The target is pyridoxal kinase from Neoptera: MSSNIQHRVLSIQSHVVHGHVGNKSAVFPMQVLGFEVDPINSVQFSNHTGYKQGFKGQVLNEKELAEVYSGLVDNDLHKLYTHLLTGYVGNPTFLREIANILKSLRAVNKKLVYGK

The starting design is a 77-residue minibinder: DSPIKIDLVDVPLPGDTTKVYLKVKRGDNPRIYEFTYDDDGVTESEVSPDDVEVQELFDKVDSEDDDDDFIVLFLNV

In silico complex, binder last:
């Protein structure tokens, strides 16, 4: 009998073109351990913020996050997640949208695990 | 039947090295994996769940309150 349980993580974290932070560093480890991982990149930056010459890139705002998530809902893909993983969010409106997503995911999967 | 819990902590180090600790817990049986990213690529090892320094990393991210209203995790950028 198959014991394959599909564990699928919605991972809302940063992305960098060069380096390893957020989704860029977390997706591969989770895949190695057998999780399916669907990343939403809360930012797309050239590099991490600690470089002397800084960074360039784009930040996903709360409306854009909601739009991406609504696409998952419209296609019933939100029902596939067993885990939500998020990074630190200092923006209250973005954080509120993450909380809305968590509530939506748990409405269709009460046992959804959220990682901090 | 129990959900598998995941916690992840990344630790930036000098020289553009990053360590990622991935804790996977089934019931009361945690396992912790260390991934080290550097200029040569990525390596994986398993570390003891009883390692005090690693436990302290995960204790800093532990929050039992307000899952519905407020989620606070590190955004590494």
């Amino acid at each position: 009998m198959s014991s394959n349980i599909q564990h699928r993580v919605l991972s809302i974290q940063s992305h960098v073109v060069h380096g390893h932070v957020g989704n860029k560093s977390a997706v591969f480890p989770m895949q190695v351990l057998g999780f399916e991982v669907d990343p939403i990149n809360s930012v797309q930056f050239s590099n991490h913020t600690g470089y002397k010459q800084g960074f360039k890139g784009q930040v996903l705002n709360e409306k854009e996050l909601a739009e991406v998530y609504s696409g998952l809902v419209d296609n019933d893909l939100h029902k596939l997640y067993t885990h939500l993983l998020t990074g630190y969010v200092g923006n209250p409106t973005f954080l509120r949208e993450i909380a809305n997503i968590l509530k939506s995911l748990r409405a269709v999967n009460k046992k959804l695990v959220y990682g901090k | 039947d129990s959900p598998i819990k995941i916690d992840l902590v990344d630790v930036p180090l000098p020289g553009d090295t990053t360590k990622v600790y991935l804790k996977v817990k089934r019931g009361d049986n945690p396992r912790i994996y260390e991934f080290t990213y550097d200029d040569d690529g990525v390596t994986e090892s398993e570390v003891s769940p009883d390692d005090v320094e690693v436990q302290e990393l995960f204790d800093k991210v532990d929050s039992e309150d307000d899952d519905d209203d407020f989620i606070v995790l590190f955004l590494n950028v």

The site centres on a target helix that presents Ser25, Ala26, Phe28, Pro29, Met30, Val32 and Leu33. The binder covers this mostly nonpolar surface with its strands, using Leu8, Val20, Leu22, Tyr33, Phe35, Tyr37 and Val42. Its first strand also reaches the target's Phe35 and His83, while its second helix lies against target Tyr88, Leu95 and Lys116. All structures and effects on binding here are a prediction model's estimates, not measurements.

## Variant 1: Tyr33 and the C-terminus

The binder takes valine in place of Tyr33, asparagine in place of Leu75, glutamine in place of Asn76 and tryptophan in place of Val77. The set is predicted to be harmless but no help, and is not kept. Although the pose shifts, valine meets target Leu33 as tyrosine did, and the last three positions have no lasting target contact before or after.

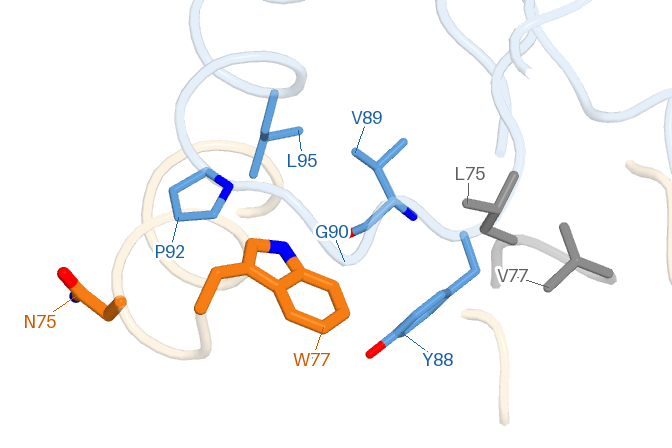
Tryptophan in place of Val77 and asparagine in place of Leu75, with old side chains gray, new ones orange, and target residues including Tyr88 and Leu95 blue. Here and below, any dashes link polar atoms that lie close in one sampled model; the text goes by what most predictions agree on, which may be fewer bonds.

## Variant 2: Ile6

Valine in place of Ile6 gives a poorer predicted binder. It still touches target Phe35 and His83, but the pose moves and binder Phe70 leaves target Leu95. One carbon shorter, valine may fill this spot less well.

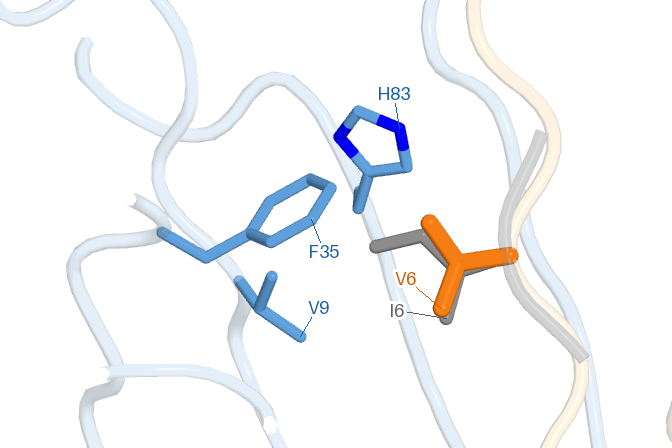
Valine in place of Ile6, with target Val9, Phe35 and His83.

## Variant 3: Leu8, Val20 and Val42

With alanine in place of Leu8, isoleucine in place of Val20 and alanine in place of Val42, the design is far less likely to bind, by the model. The original residues rest on target Ala26, Ser25 and Phe28, respectively, whereas the variant cannot be placed reliably. The alanines probably remove useful nonpolar surface, though crowding by isoleucine could also contribute.

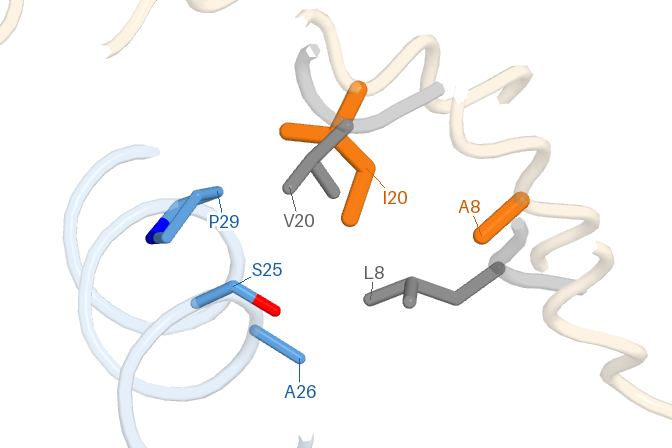
Isoleucine in place of Val20 and alanine in place of Leu8, with target Ser25, Ala26 and Pro29.

## Variant 4: Asp1, Asp10, Phe35 and Leu73

This variant has glycine in place of Asp1, glutamate in place of Asp10, leucine in place of binder Phe35 and valine in place of Leu73. The predicted effect is strongly negative, and no dependable pose emerges. Originally, Asp1 forms a salt bridge with target Lys111, Phe35 covers target Pro29 and Val32, and Leu73 meets target Lys116, while Asp10 only grazes the site. The damage cannot be assigned to any one mutation.

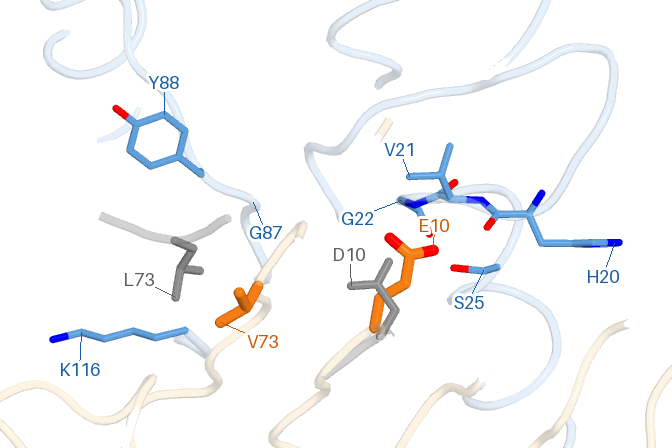
Valine in place of Leu73 and glutamate in place of Asp10, overlaid on the earlier pose with target Ser25, Tyr88 and Lys116.

## Variant 5: Binder Phe35

Glutamine in place of binder Phe35, on its own, is predicted to diminish binding sharply. Without the ring that lies on target Pro29 and Val32, the model finds no convincing arrangement. A flexible polar amide is presumably a poor partner for these two hydrocarbon side chains.

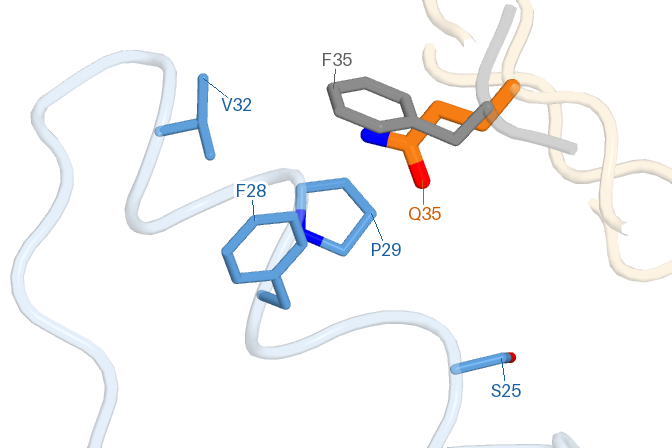
Glutamine in place of binder Phe35, overlaid on the earlier pose with target Phe28, Pro29 and Val32.

## Variant 6: Glu64

Glutamine in place of Glu64 has a neutral predicted effect. The glutamate, in the binder's first helix, has no regular partner on the target, whereas glutamine touches and hydrogen-bonds to target Lys116. An added contact need not improve a design, and the starting sequence remains the working design.

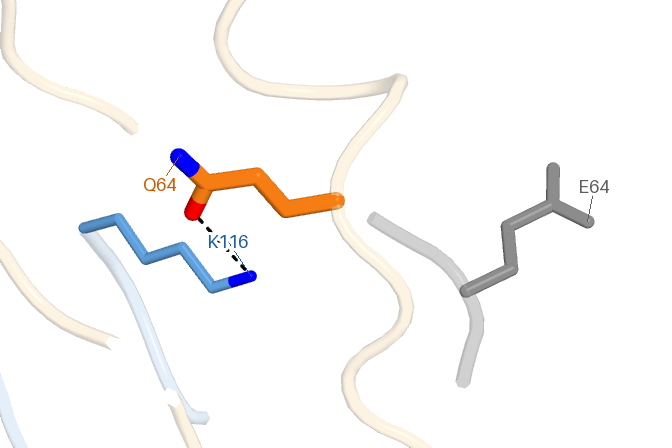
Glutamine in place of Glu64, with target Lys116 and the old binder overlaid on the new pose.

## Variant 7: Val24, Arg26 and Asp68

Leucine in place of Val24, glutamine in place of Arg26 and serine in place of Asp68 make a better predicted binder, which becomes the working design. On the second strand, valine only brushes target Leu33, but the longer leucine settles against target Leu33 and Phe35. The binder's own Phe35 also gains contact with target Leu33. Fuller nonpolar packing is the likely benefit, although the two loop mutations, which make no steady target contact, may contribute.

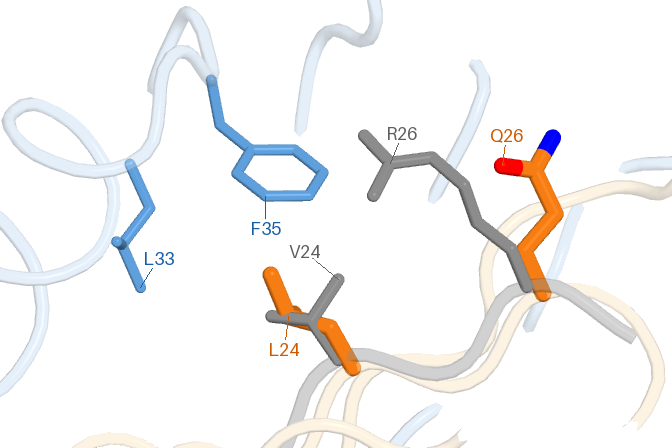
Leucine in place of Val24 and glutamine in place of Arg26, with target Leu33 and Phe35.

## Variant 8: Leu24, Phe70 and Phe74

Alanine in place of Leu24, tyrosine in place of Phe70 and methionine in place of Phe74 are together predicted to be harmful. Alanine loses target Phe35 and hardly reaches target Leu33, which binder Phe35 also leaves. Tyr70 keeps target Leu95 but gives up Tyr88 and Val89, while Met74 preserves its position's contact with target Tyr88. The result fits a need for bulk at position 24 without isolating it.

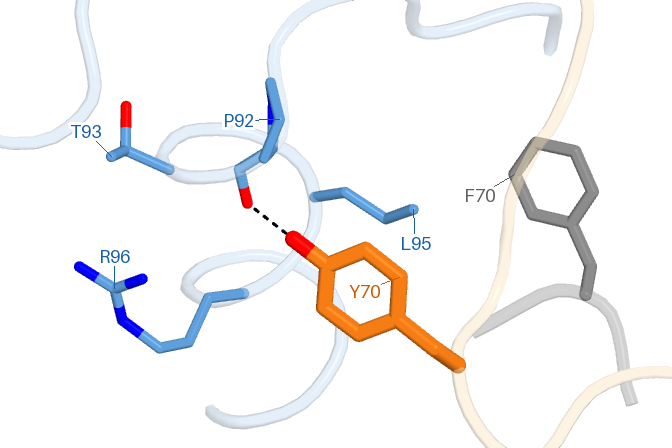
Tyrosine in place of Phe70, with target Pro92, Leu95 and Arg96 and the old binder overlaid on the new pose.

## Variant 9: Val20, Asp66 and Phe70

Tyrosine in place of Val20, tryptophan in place of Asp66 and tyrosine in place of Phe70 yield a much poorer predicted binder, with no trustworthy pose. In the working design, Val20 sits against target Ser25, Asp66 skims target Lys116, and Phe70 meets target Tyr88, Val89 and Leu95. A large ring may not fit at position 20, though the other mutations could share the blame.

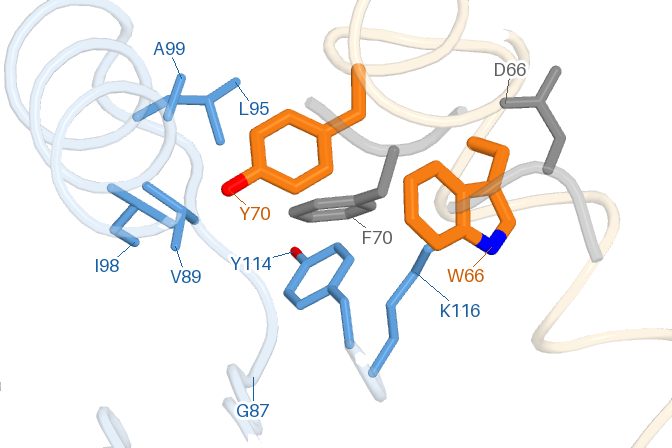
Tyrosine in place of Phe70 and tryptophan in place of Asp66, overlaid on the earlier pose with target Val89, Leu95 and Lys116.

## Variant 10: Thr18

Valine in place of Thr18 has a strongly negative predicted effect and leaves the pose uncertain. Threonine only lightly touches target His20 in the working design, so that contact hardly explains the loss. It does hydrogen-bond to the His20 backbone in the starting design, and since valine has nearly the same shape, the missing hydroxyl is a plausible cause.

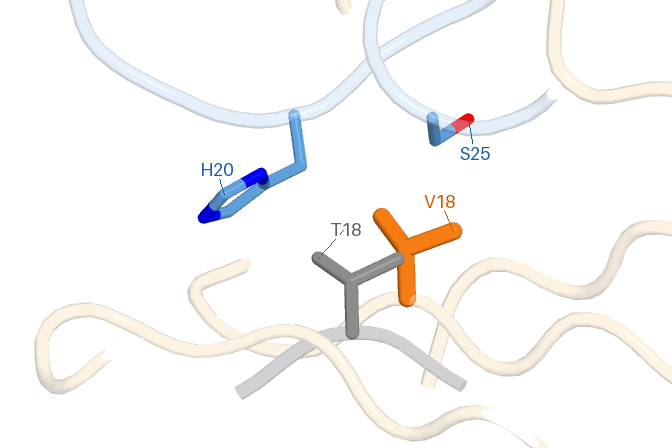
Valine in place of Thr18, with target His20 and Ser25.

## Variant 11: Tyr37, Asp67 and Phe70

With phenylalanine in place of Tyr37, lysine in place of Asp67 and glutamate in place of Phe70, the design is about as likely to bind, by the model, and is not adopted. In a shifted pose, Phe37 stays on target His20 and Pro29 but loses the packing and backbone hydrogen bond with Ser25. Glu70 gives up the old ring's contacts, and position 67 stays off the target. Neither the Tyr37 hydroxyl nor the Phe70 ring appears essential here.

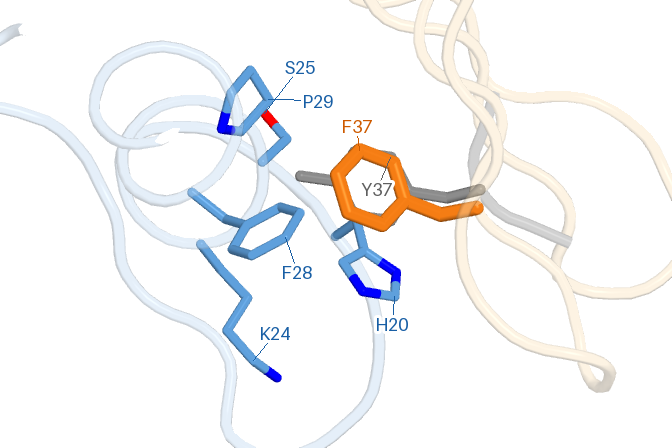
Phenylalanine in place of Tyr37, with target His20, Ser25 and Pro29.

## Variant 12: Leu8, Thr18, Phe35 and Leu75

Here the binder has aspartate in place of Leu8, isoleucine in place of Thr18, proline in place of Phe35 and asparagine in place of Leu75. The combination is predicted to be very harmful, and the model settles on no clear complex. Likely causes include a charge where leucine met target Ala26, a lost hydroxyl near target His20, and a strand-disrupting proline where a ring covered target Pro29, Val32 and Leu33.

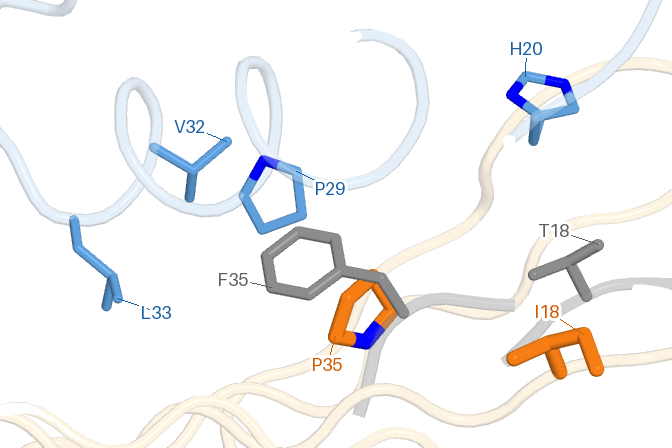
Proline in place of binder Phe35 and isoleucine in place of Thr18, with target His20, Pro29, Val32 and Leu33.

## Variant 13: Val61

Glutamine in place of Val61 is predicted to boost binding and joins the working design. The pose shifts, but this first-helix position makes only glancing contact with target Lys116 both before and after. The contacts do not explain the gain.

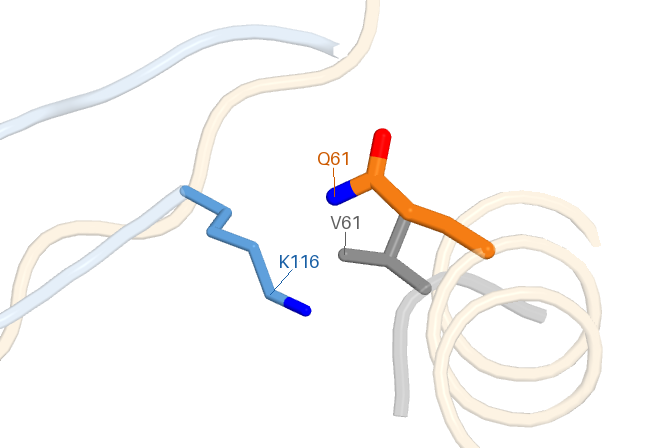
Glutamine in place of Val61, with target Lys116.

## Variant 14: Pro12, Leu57, Asp66 and Ile71

The mutations are leucine in place of Pro12, alanine in place of Leu57, lysine in place of Asp66 and aspartate in place of Ile71. The predicted effect is positive, and all four are carried forward. Unlike proline, Leu12 reaches from the first strand to target Val21 and His48. As the pose adjusts, binder Asp16 hydrogen-bonds to target Tyr51, Thr18 bonds to the target His20 backbone, and Phe70 meets target Tyr114.

These gains seem to outweigh the loss of Ile71's packing on target Leu95 and Tyr114, and of binder Phe35's on target Leu33. Positions 57 and 66 have no stable target contact. Leu12 is a plausible driver but is not tested alone.

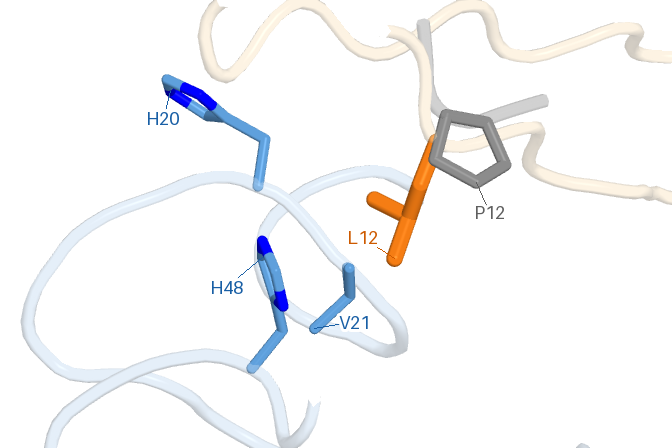
Leucine in place of Pro12, with target His20, Val21 and His48.

## Variant 15: Ile6

Leucine in place of Ile6 makes a far poorer predicted binder. Isoleucine nestles against target Phe35 and His83, whereas leucine merely skims target His7 and Phe35. In the altered pose, binder Lys5 leaves target Val113, and Leu8 loses both target Ala26 and its backbone hydrogen bond with target Lys116, although binder Phe35 regains target Leu33. The two side chains are isomers, so branching probably matters for seating the first strand.

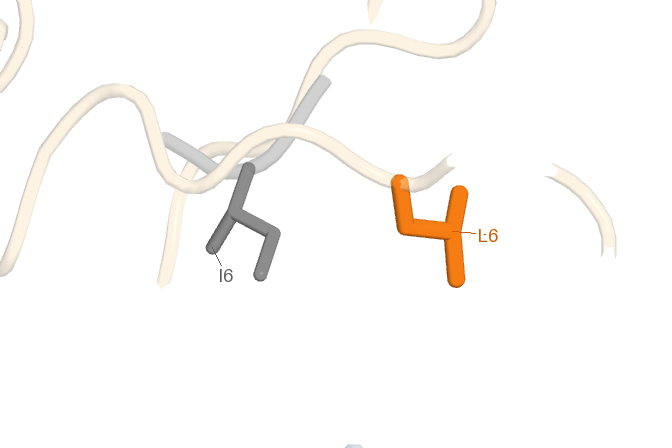
Leucine in place of Ile6, with the old binder overlaid on the new pose and no target residue near enough to draw.

## Variant 16: Ile6 and the second helix

Threonine in place of Ile6, tryptophan in place of Phe70, methionine in place of Leu73 and lysine in place of Phe74 are predicted to diminish binding greatly. No reliable pose remains. Threonine is smaller and more polar than the isoleucine beside target Phe35 and His83, and the three replaced helix residues had covered target Leu95, Arg96, Leu102 and Tyr114. Either region could account for the loss.

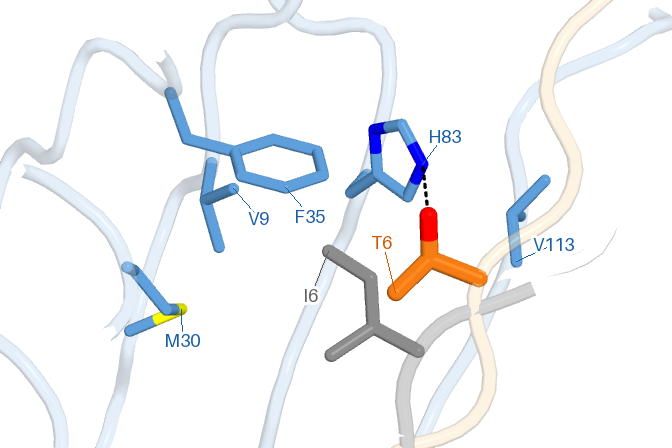
Threonine in place of Ile6, with target Val9, Phe35 and His83.

## Variant 17: Phe35, Tyr37, Phe70 and Leu73

A binder with methionine in place of Phe35, phenylalanine in place of Tyr37, lysine in place of Phe70 and alanine in place of Leu73 is much less likely to bind, by the model. The pose changes: Met35 keeps target Pro29 but trades Val32 for Leu33, and Phe37 adds target Phe28 but lacks the hydrogen bond to Ser25. Positions 70 and 73 disengage and Phe74 leaves target Leu102, though Ser68 picks up target Tyr88. Since variant 11 tolerates Phe37 and a charge at 70, the lost ring at 35 or the wider release of the helix seems more likely responsible.

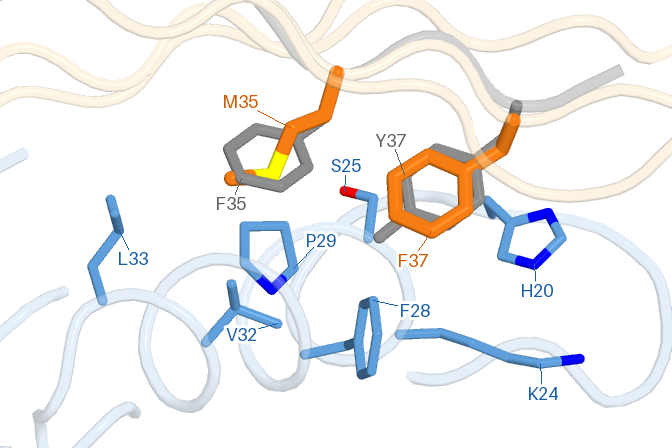
Phenylalanine in place of Tyr37 and methionine in place of binder Phe35, with target Ser25, Phe28, Pro29, Val32 and Leu33.

## Variant 18: Tyr37

Serine in place of Tyr37 is predicted to be very harmful. It retains target His20 but loses Pro29 and both the packing and the hydrogen bond with Ser25. Binder Leu24 also leaves target Leu33, and new contacts from Asp16 to target His18 and from binder Phe35 to target Leu33 do not compensate. Read beside variant 11, this suggests that the ring matters more than the hydroxyl.

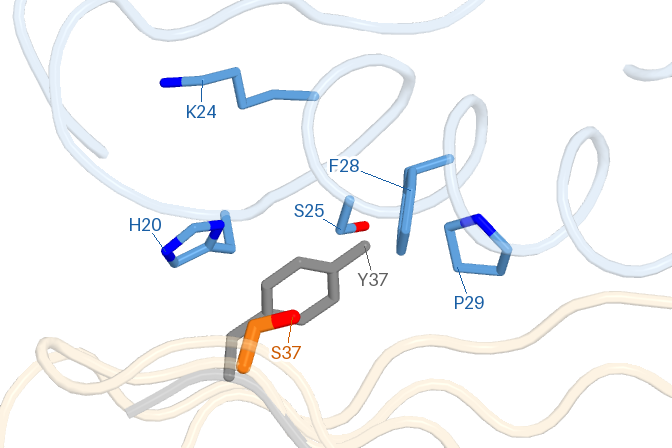
Serine in place of Tyr37, with target His20, Ser25 and Pro29.

## What the predictions favor

The best design is variant 14, a far better predicted binder than the start, with a confidently modelled interface. It combines the mutations of variants 7, 13 and 14: DSPIKIDLVDVLLPGDTTKVYLKLKQGDNPRIYEFTYDDDGVTESEVSPDDVEVQEAFDKQDSEDKDSDFDVLFLNV

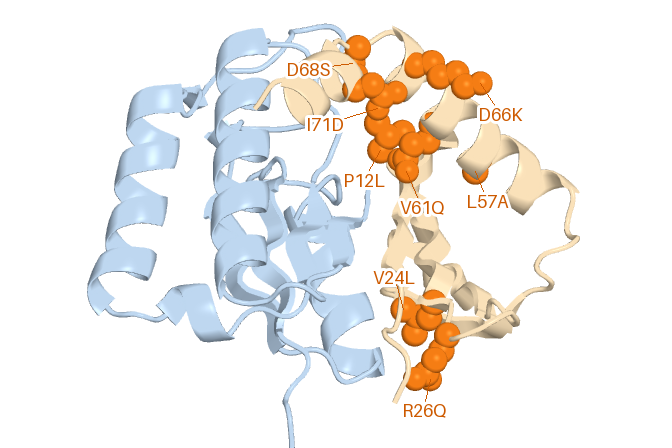
The final complex, with the target pale blue, the binder pale orange and side chains that differ from the start as orange spheres.

The predictions favor a largely nonpolar sheet over the target helix from Ser25 to Leu33. Single mutations give the clearest support to isoleucine at binder position 6 against target Phe35 and His83, threonine at 18 beside target His20, phenylalanine at 35 over target Pro29 and Val32, and an aromatic ring at 37. Grouped mutations suggest leucines at 8, 12 and 24 and valines at 20 and 42. Binder Leu22 is central but untested, and glutamine at 61 is favored for no evident reason.

The changes to avoid, by the model, are reshaping Ile6 even conservatively, removing the Thr18 hydroxyl and giving up the rings at 35 or 37. Cutting the sheet's nonpolar side chains back to alanine also looks costly. The second helix accepts an acidic residue at 70 or 71 in the combinations tried, but every variant that changes several of positions 70, 73 and 74 together is a poorer predicted binder.